# Reading a nanobody interface, mutation by mutation

The starting design is a nanobody (VHH) modelled against a bacterial nucleotidyltransferase domain-containing protein. Its three CDR loops gather around a target tryptophan, while CDR1 and CDR2 also lean on a nearby helix.

Target sequence: MPRAATPLGEKDFLRGPDSSVPRGSVPIEDVYRQIAEFAREAGARRVILFGSRARGTNRPKSDIDLAIEGCPDFYALYDRLQDELWSLLELDIVNLDGHVSDELRREIARDGKVLYESEDA

Starting nanobody: EVQLVESGGGLVQPGGSLRLSCAASGFTVESSPVGWFRQAPGQEREFVAAIYPFSGTTDYSDSAEGRFTISRDNAKNTVYLQMNSLKPEDTGVYFCARARGPRGSGVRYVWGQGTQVTVSS

Predicted complex (target, then binder):
């Protein structure tokens, strides 16, 4: 088992401190801001919140439903959101540039709230 | 490349104060959780304090609560730890860390090099 020779060895980085690290929740608006920042850094054109949270009918543990449009590398953004977003809420992420049913497109058009839109949009 | 550089450590008498600084580059301190950890000789690294994205809610270990204050200067991209009422048991190397997660493989960290704090009569 290799060990780094520094206080910041590879093992410490990969494992991190244990579960005693605080997992304090942040307000949902700060989660949305983080999503917007990740989208901006990924070069996405638009990210839309839909589903119960967009309608205001959600429960506290409801999923975060996201529709992403115009992202050069959708899967990189998808992976980053699933790995790095500071929330334990489930993410349901749809690529609007891919195959999306007419029914789902109508729901997103009806209820969607834009979390991020690039200046070029 | 993400980098964190701690400074401000030193030798101080019990009851004294120190302010630690964590200068960050390669990411924006406002958009990620950033925390302070410490490690005494022969001990595992332990959580001290964290500040969360955007609205800046904070969290503290039991030993830090009431004595230490984490803060952030977004213009300088720097996180601080104000330590008051220092005790010999606060002695150790203090590390700044940027957190990712908690999704996927759990919380993961990028660490600074650490700054030594010694509380001794």
């Amino acid at each position: 088992m290799p060990r780094a020779a520094t206080p910041l060895g590879e093992k410490d980085f990969l494992r991190g401190p244990d579960s005693s690290v605080p997992r304090g929740s942040v307000p949902i608006e700060d989660v949305y801001r983080q999503i917007a920042e990740f989208a901006r850094e990924a070069g996405a054109r638009r990210v839309i919140l839909f589903g119960s949270r967009a309608r205001g009918t959600n429960r506290p543990k409801s999923d975060i439903d996201l529709a992403i449009e115009g992202c050069p590398d959708f899967y990189a953004l998808y992976d980053r959101l699933q790995d790095e977003l500071w929330s334990l809420l489930e993410l349901d992420i749809v690529n609007l540039d891919g195959h999306v049913s007419d029914e789902l497109r109508r729901e997103i058009a009806r209820d969607g709230k834009v979390l991020y839109e690039s200046e070029d949009a | 490349e993400v980098q964190l550089v701690e400074s401000g450590g030193g030798l101080v008498q019990p009851g004294g104060s120190l302010r630690l600084s964590c200068a960050a580059s390669g990411f924006t301190v406002e958009s990620s959780p950033v925390g302070w950890f410490r490690q005494a000789p022969g001990q595992e690294r332990e959580f001290v304090a964290a500040i969360y994205p955007f609205s800046g809610t904070t969290d503290y270990s039991d030993s830090a609560e009431g004595r230490f204050t984490i803060s952030r200067d977004n213009a300088k991209n720097t996180v601080y730890l104000q330590m008051n009422s220092l005790k010999p048991e606060d002695t150790g190397v203090y590390f700044c860390a940027r957190a990712r997660g908690p999704r996927g493989s759990g919380v993961r960290y990028v660490w600074g090099q650490g700054t030594q704090v010694t509380v001794s009569s």

All structures here are computed, and each mutation's effect is inferred from those predictions rather than measured. Numbering runs sequentially along each chain, without an antibody scheme.

The central tryptophan, target Trp86, lies in a loop and meets binder Pro33, Tyr52, Ala99, Pro102 and Val107. Binder Ser31, Phe54 and Ser55 cover the target helix from Asp30 to Glu37. In CDR3, Arg98, Arg100 and Arg108 form salt bridges to the acidic target pair Asp83 and Glu84, and Arg103 hydrogen-bonds to nearby target backbone. This design is the current lead until a variant outranks it, and each step builds on whichever design leads.

## Step 1: Phe54Val

Phe54Val in CDR2 is predicted to weaken binding. The phenylalanine lies across target Asp30, Arg33 and Gln34, whereas the variant cannot be placed reliably. A short, branched valine probably covers too little of that helix.

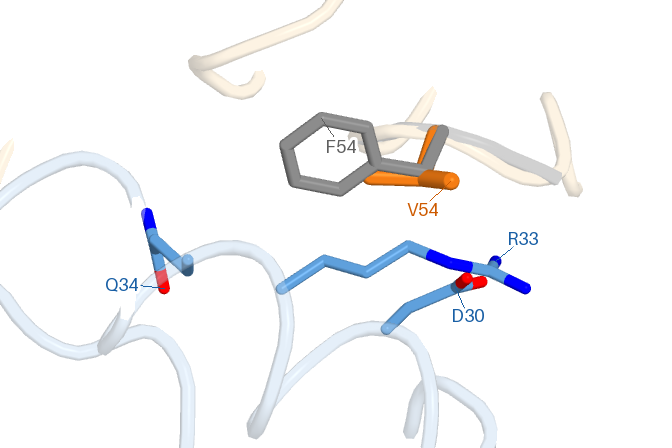
Phe54Val on the earlier pose beside target Asp30, Arg33 and Gln34, with the old side chain gray, the new one orange and target residues blue. These views use one predicted model apiece and draw its polar contacts as dashes; the description keeps to bonds found in a majority of the models.

## Step 2: Pro102Trp, Val107Asp and Tyr109Ile

The CDR3 trio Pro102Trp, Val107Asp and Tyr109Ile ranks far worse. In the current lead, Pro102 touches target Trp86 and Leu88, Val107 touches Trp86, and Tyr109 rests on target Gly16. Adding bulk and charge beside a hydrophobic patch may be costly, but the new pose is uncertain and no single mutation can be blamed.

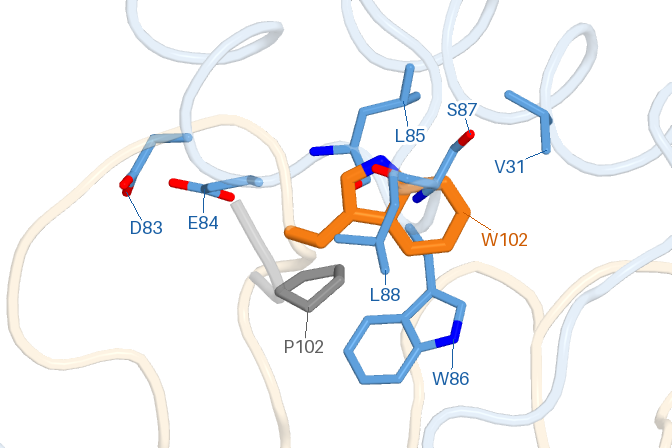
Pro102Trp on the earlier pose, with target Val31 and Asp83 through Leu88.

## Step 3: Ser31Ala, Val34Ile and Tyr52Arg

Together, Ser31Ala, Val34Ile and Tyr52Arg are expected to hurt badly. In CDR1, Ser31 meets target Gln34 and Glu37, while Val34 has no consistent contact. Tyr52 in CDR2 lies against target Val26 and Trp86 and hydrogen-bonds to the Pro22 backbone. Trading that ring for a charge is a plausible cause, though it is not isolated and no dependable pose emerges.

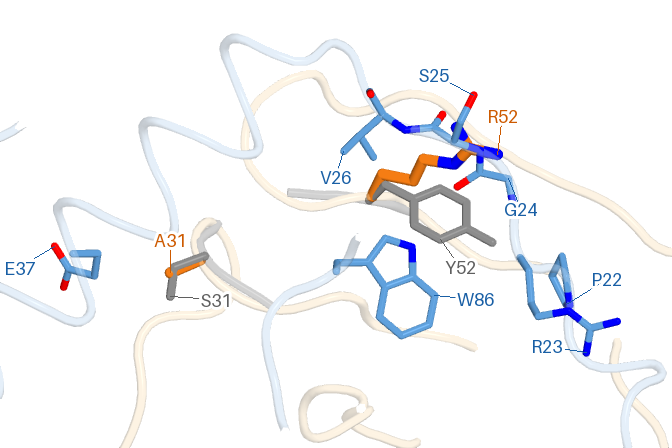
Tyr52Arg and Ser31Ala on the earlier pose, with target Pro22 through Val26, Glu37 and Trp86.

## Step 4: Ser55Asn

Ser55Asn underperforms in silico. This CDR2 serine hydrogen-bonds to target Asp30 through both backbone and side chain. The larger asparagine may fit poorly so near the helix, although its contacts cannot be assigned.

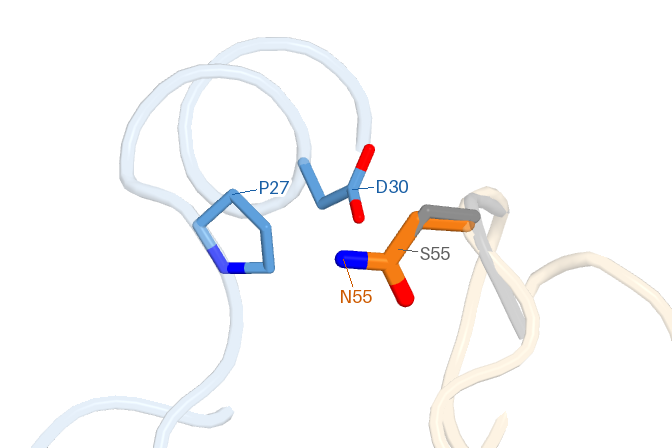
Ser55Asn on the earlier pose, near target Pro27 and Asp30.

## Step 5: Phe54His and Val110Asn

Pairing Phe54His with Val110Asn is predicted to impair binding severely, and the pose becomes unreliable. Val110 in CDR3 has no regular target partner, so suspicion falls on the smaller, more polar ring facing target Asp30, Arg33 and Gln34. An indirect effect of Asn110 remains possible.

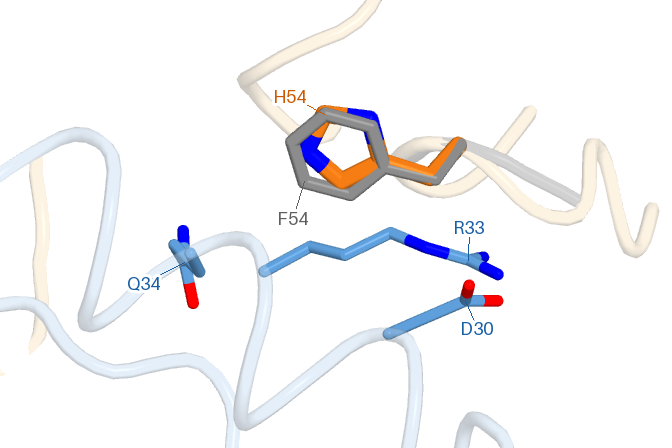
Phe54His on the earlier pose, beside target Asp30, Arg33 and Gln34.

## Step 6: Val107Glu

Val107Glu ranks worse. Valine touches target Trp86, but glutamate finds no stable partner. The nanobody shifts and picks up target Phe13, while binder Ala99 leaves Trp86 and Ser55 loses its backbone bond to target Asp30. A carboxylate seems a poor substitute for nonpolar cover over the tryptophan.

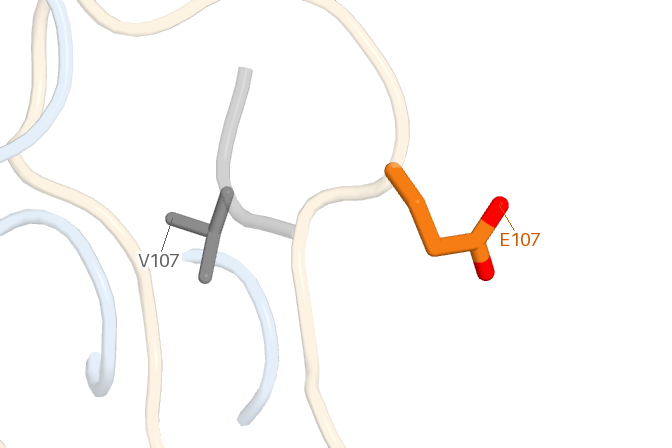
Val107Glu with the old binder laid onto the new pose and no target residue near enough to draw.

## Step 7: Pro33Leu

Pro33Leu in CDR1 is expected to hurt. Proline sits against target Trp86, and the variant has no trustworthy pose. Leucine is also hydrophobic, so the contacts leave this loss unexplained.

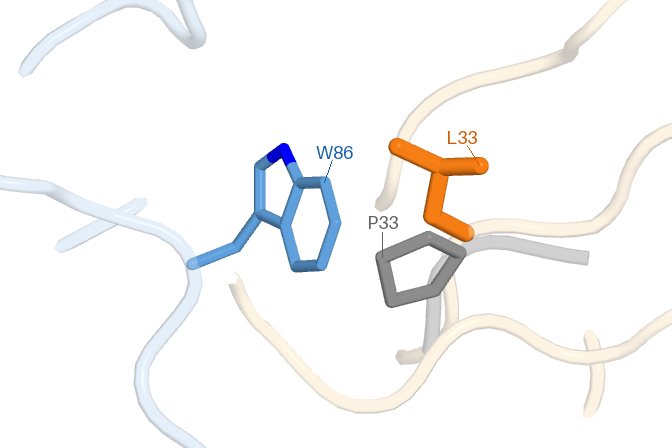
Pro33Leu beside target Trp86.

## Step 8: Phe54Trp

Phe54Trp underperforms by a wide margin in silico. Its placement is unresolved, but the fused rings may be too bulky for phenylalanine's spot on target Asp30, Arg33 and Gln34. Alongside valine and histidine, this suggests a preference for a six-membered aromatic ring.

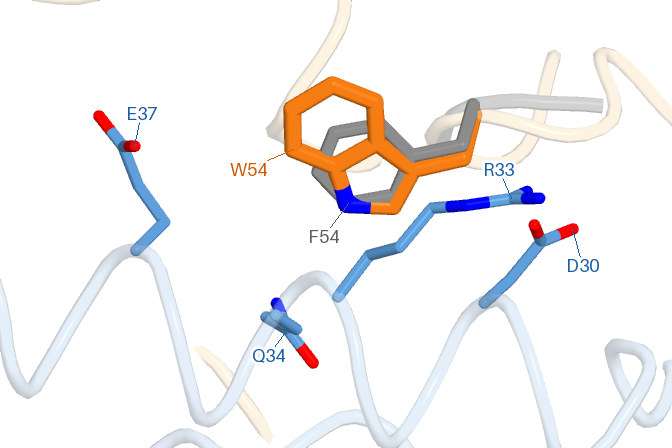
Phe54Trp on the earlier pose, with target Asp30, Arg33, Gln34 and Glu37.

## Step 9: Pro102Met

Pro102Met is predicted to weaken binding, so the starting design remains the current lead. Proline nestles against target Trp86 and Leu88 and restricts the CDR3 backbone. Flexible methionine may lose that shaping, though there is no reliable pose to check.

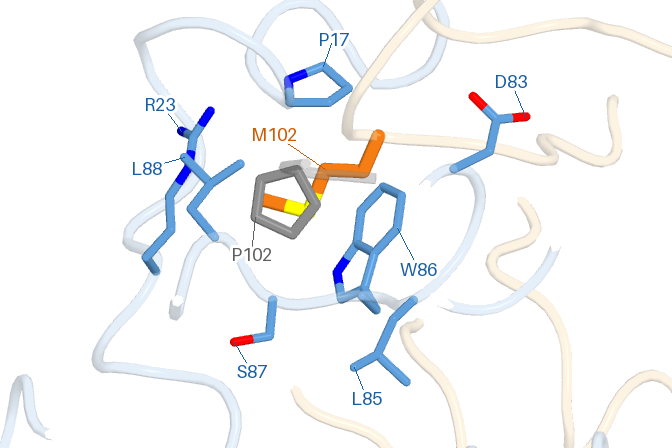
Pro102Met among target residues including Pro17, Arg23, Trp86 and Leu88.

## Step 10: Pro53Leu

Pro53Leu in CDR2 is predicted to strengthen binding and becomes the current lead. Proline only grazes target Val26, Asp30 and Gln34, whereas leucine settles against all three and reaches Trp86. The pose shifts, bringing binder Ser55 onto target Pro27. The longer side chain appears to fill spare room between helix and tryptophan.

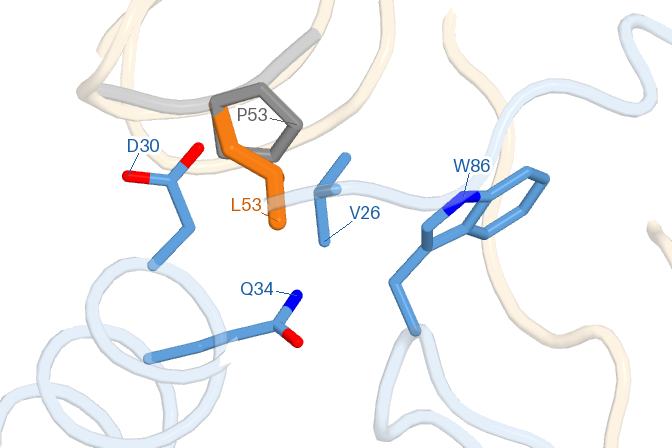
Pro53Leu with target Val26, Asp30, Gln34 and Trp86.

## Step 11: Tyr109Leu

Tyr109Leu ranks about level with the current lead and is not kept. Tyr109 has no persistent contact in the Leu53 design, while leucine touches target Phe13. An added contact evidently need not bring a predicted gain.

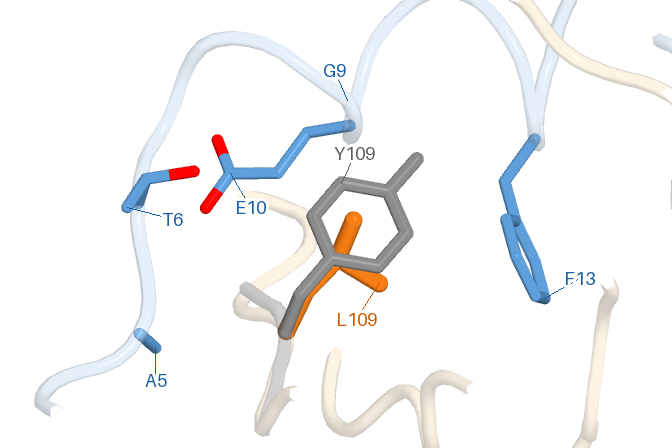
Tyr109Leu with the old binder on the new pose, near target residues including Glu10 and Phe13.

## Step 12: Ser31Ala and Ser55Gly

Ser31Ala with Ser55Gly leaves predicted binding essentially unchanged, and the current lead stays. Ala31 retains the backbone bond to target Gln34 and touches Glu37. Gly55 retains the backbone bond to target Asp30, giving up the side-chain bond and the Pro27 contact. As the pose shifts, binder Arg108 also loses a bond to the target Asp83 backbone. Neither serine hydroxyl looks essential.

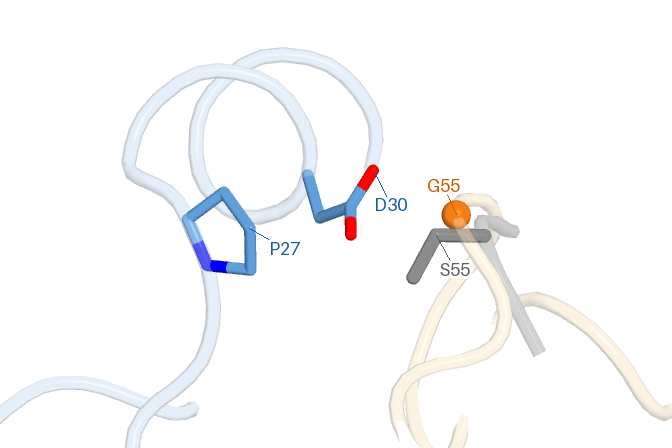
Ser55Gly beside target Pro27 and Asp30.

## Step 13: Ser32Tyr and Ser55Gly

Ser32Tyr with Ser55Gly outperforms the current lead in silico, and both mutations carry forward. Ser32 in CDR1 has no lasting contact, but tyrosine reaches target Phe38 and Glu84 and hydrogen-bonds to Arg80 and Glu84. Gly55 again keeps only its backbone bond. The shifted pose sheds some contacts, including binder Leu53 on target Asp30.

Because Gly55 was part of a neutral pair in step 12, tyrosine is the likelier contributor. Its ring and hydroxyl suit a patch mixing aromatic and charged residues.

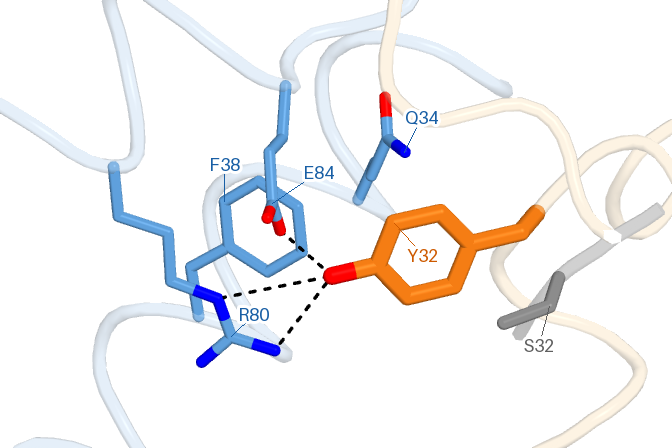
Ser32Tyr with target Gln34, Phe38, Arg80 and Glu84.

## Step 14: Pro33Lys, Tyr52Thr and Arg100Ser

Combining Pro33Lys, Tyr52Thr and Arg100Ser is predicted to impair binding. Lys33 keeps proline's contacts with target Phe13 and Trp86, and Ser100 touches target Glu84, which arginine now only skims. Thr52 merely brushes target Val26, losing tyrosine's hold on Gly24 and Trp86. New contacts from binder Thr28 in the shifted pose do not compensate. The missing ring may matter most, though lysine's charge could also contribute.

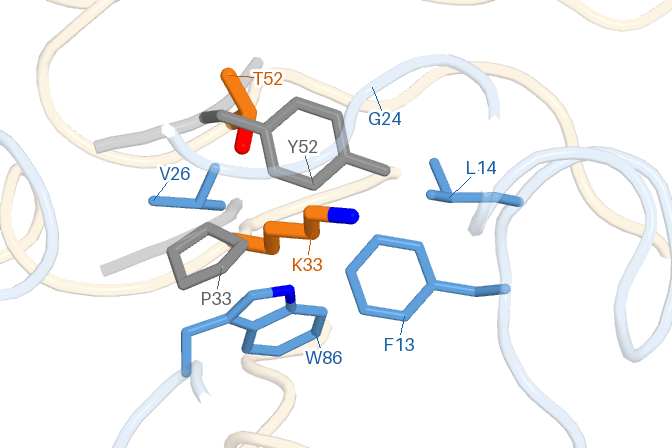
Pro33Lys and Tyr52Thr with target Phe13, Leu14, Gly24, Val26 and Trp86.

## Step 15: Phe54Tyr

Phe54Tyr makes little difference to the ranking and is left behind. Tyrosine preserves the packing against target Asp30, Arg33 and Gln34 and adds a hydrogen bond to the Arg33 backbone. The shared ring seems to do the work.

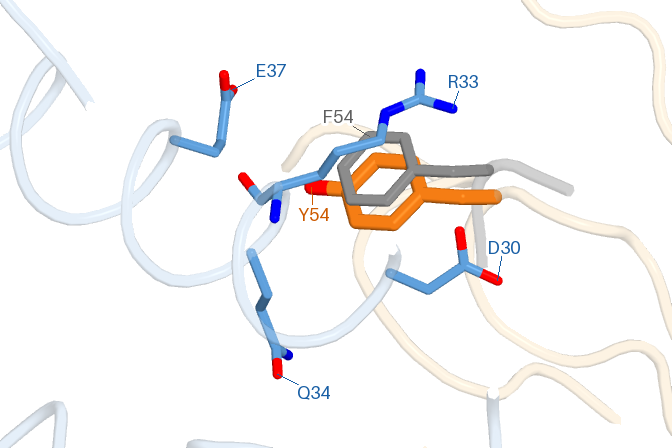
Phe54Tyr beside target Asp30, Arg33, Gln34 and Glu37.

## Step 16: Ser31Ala, Pro33Phe and Ser105Glu

Ser31Ala, Pro33Phe and Ser105Glu together are predicted to improve binding, giving a new current lead. Ala31 adds contact with target Glu37. Phe33 stays on target Trp86 and exchanges Phe13 for Pro22. In CDR3, Ser105 hardly reaches target Glu10, whereas Glu105 bonds to target Arg23 through its own backbone.

The pose moves too: binder Val2 meets target Leu8, and Tyr32 trades target Glu84 for Glu41. Broader aromatic packing may help, but the credit belongs to the set.

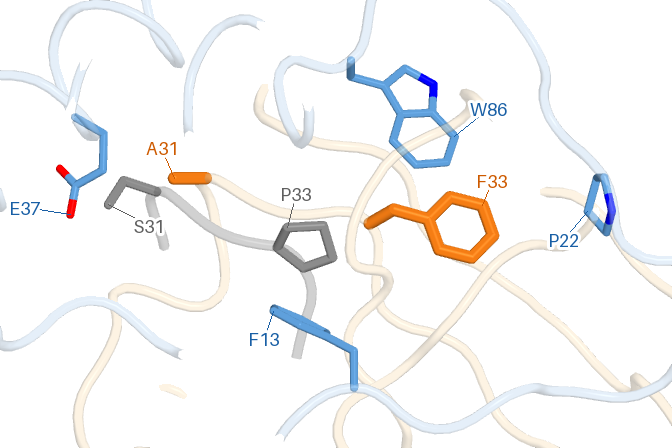
Pro33Phe and Ser31Ala with target Phe13, Pro22, Glu37 and Trp86.

## Step 17: Tyr32Phe and Tyr52Gln

Tyr32Phe plus Tyr52Gln ranks worse and is dropped. Phe32 still touches target Phe38 but lacks the hydroxyl that bonds to Glu41 and Arg80. Gln52 keeps target Val26 while losing Gly24 and Trp86. Either loss could explain the decline, which comes despite some new CDR3 contacts.

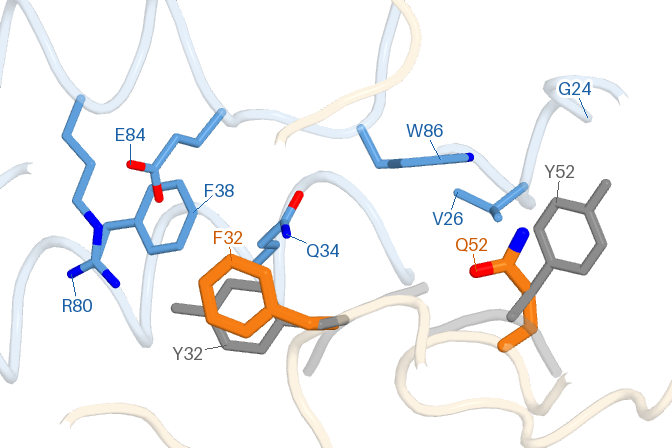
Tyr52Gln and Tyr32Phe with target residues including Gly24, Val26, Phe38, Arg80 and Trp86.

## The resulting design and what the target favors

The best design overall comes from step 16 and ranks far better than the start, with a confidently predicted interface. It carries Ser31Ala, Ser32Tyr, Pro33Phe, Pro53Leu, Ser55Gly and Ser105Glu.

Final nanobody: EVQLVESGGGLVQPGGSLRLSCAASGFTVEAYFVGWFRQAPGQEREFVAAIYLFGGTTDYSDSAEGRFTISRDNAKNTVYLQMNSLKPEDTGVYFCARARGPRGEGVRYVWGQGTQVTVSS

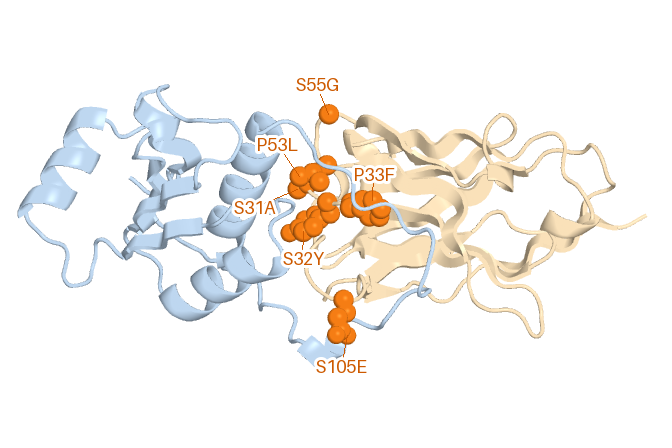
The whole final complex, with the target pale blue, the binder pale orange and side chains that differ from the start as orange spheres.

The predictions favor hydrophobic cover around target Trp86, supplied by binder Phe33, Tyr52, Leu53, Ala99 and Pro102. Leu53 is the only gain shown by a single mutation. Along the target helix, they favor phenylalanine or tyrosine at binder position 54, small residues with backbone hydrogen bonds at 31 and 55, and a tyrosine at 32 that reaches target Phe38 and its charged neighbors. CDR3 completes the interface with a salt bridge from Arg100 to target Asp83 and hydrogen bonds to the target's loops, largely involving backbone.

The predictions argue against valine or tryptophan at binder position 54, leucine at 33, asparagine at 55, methionine at 102 and glutamate at 107. Histidine at 54, aspartate at 107, tryptophan at 102 and replacing Tyr52 also look unfavorable, although that evidence comes only from combined mutations.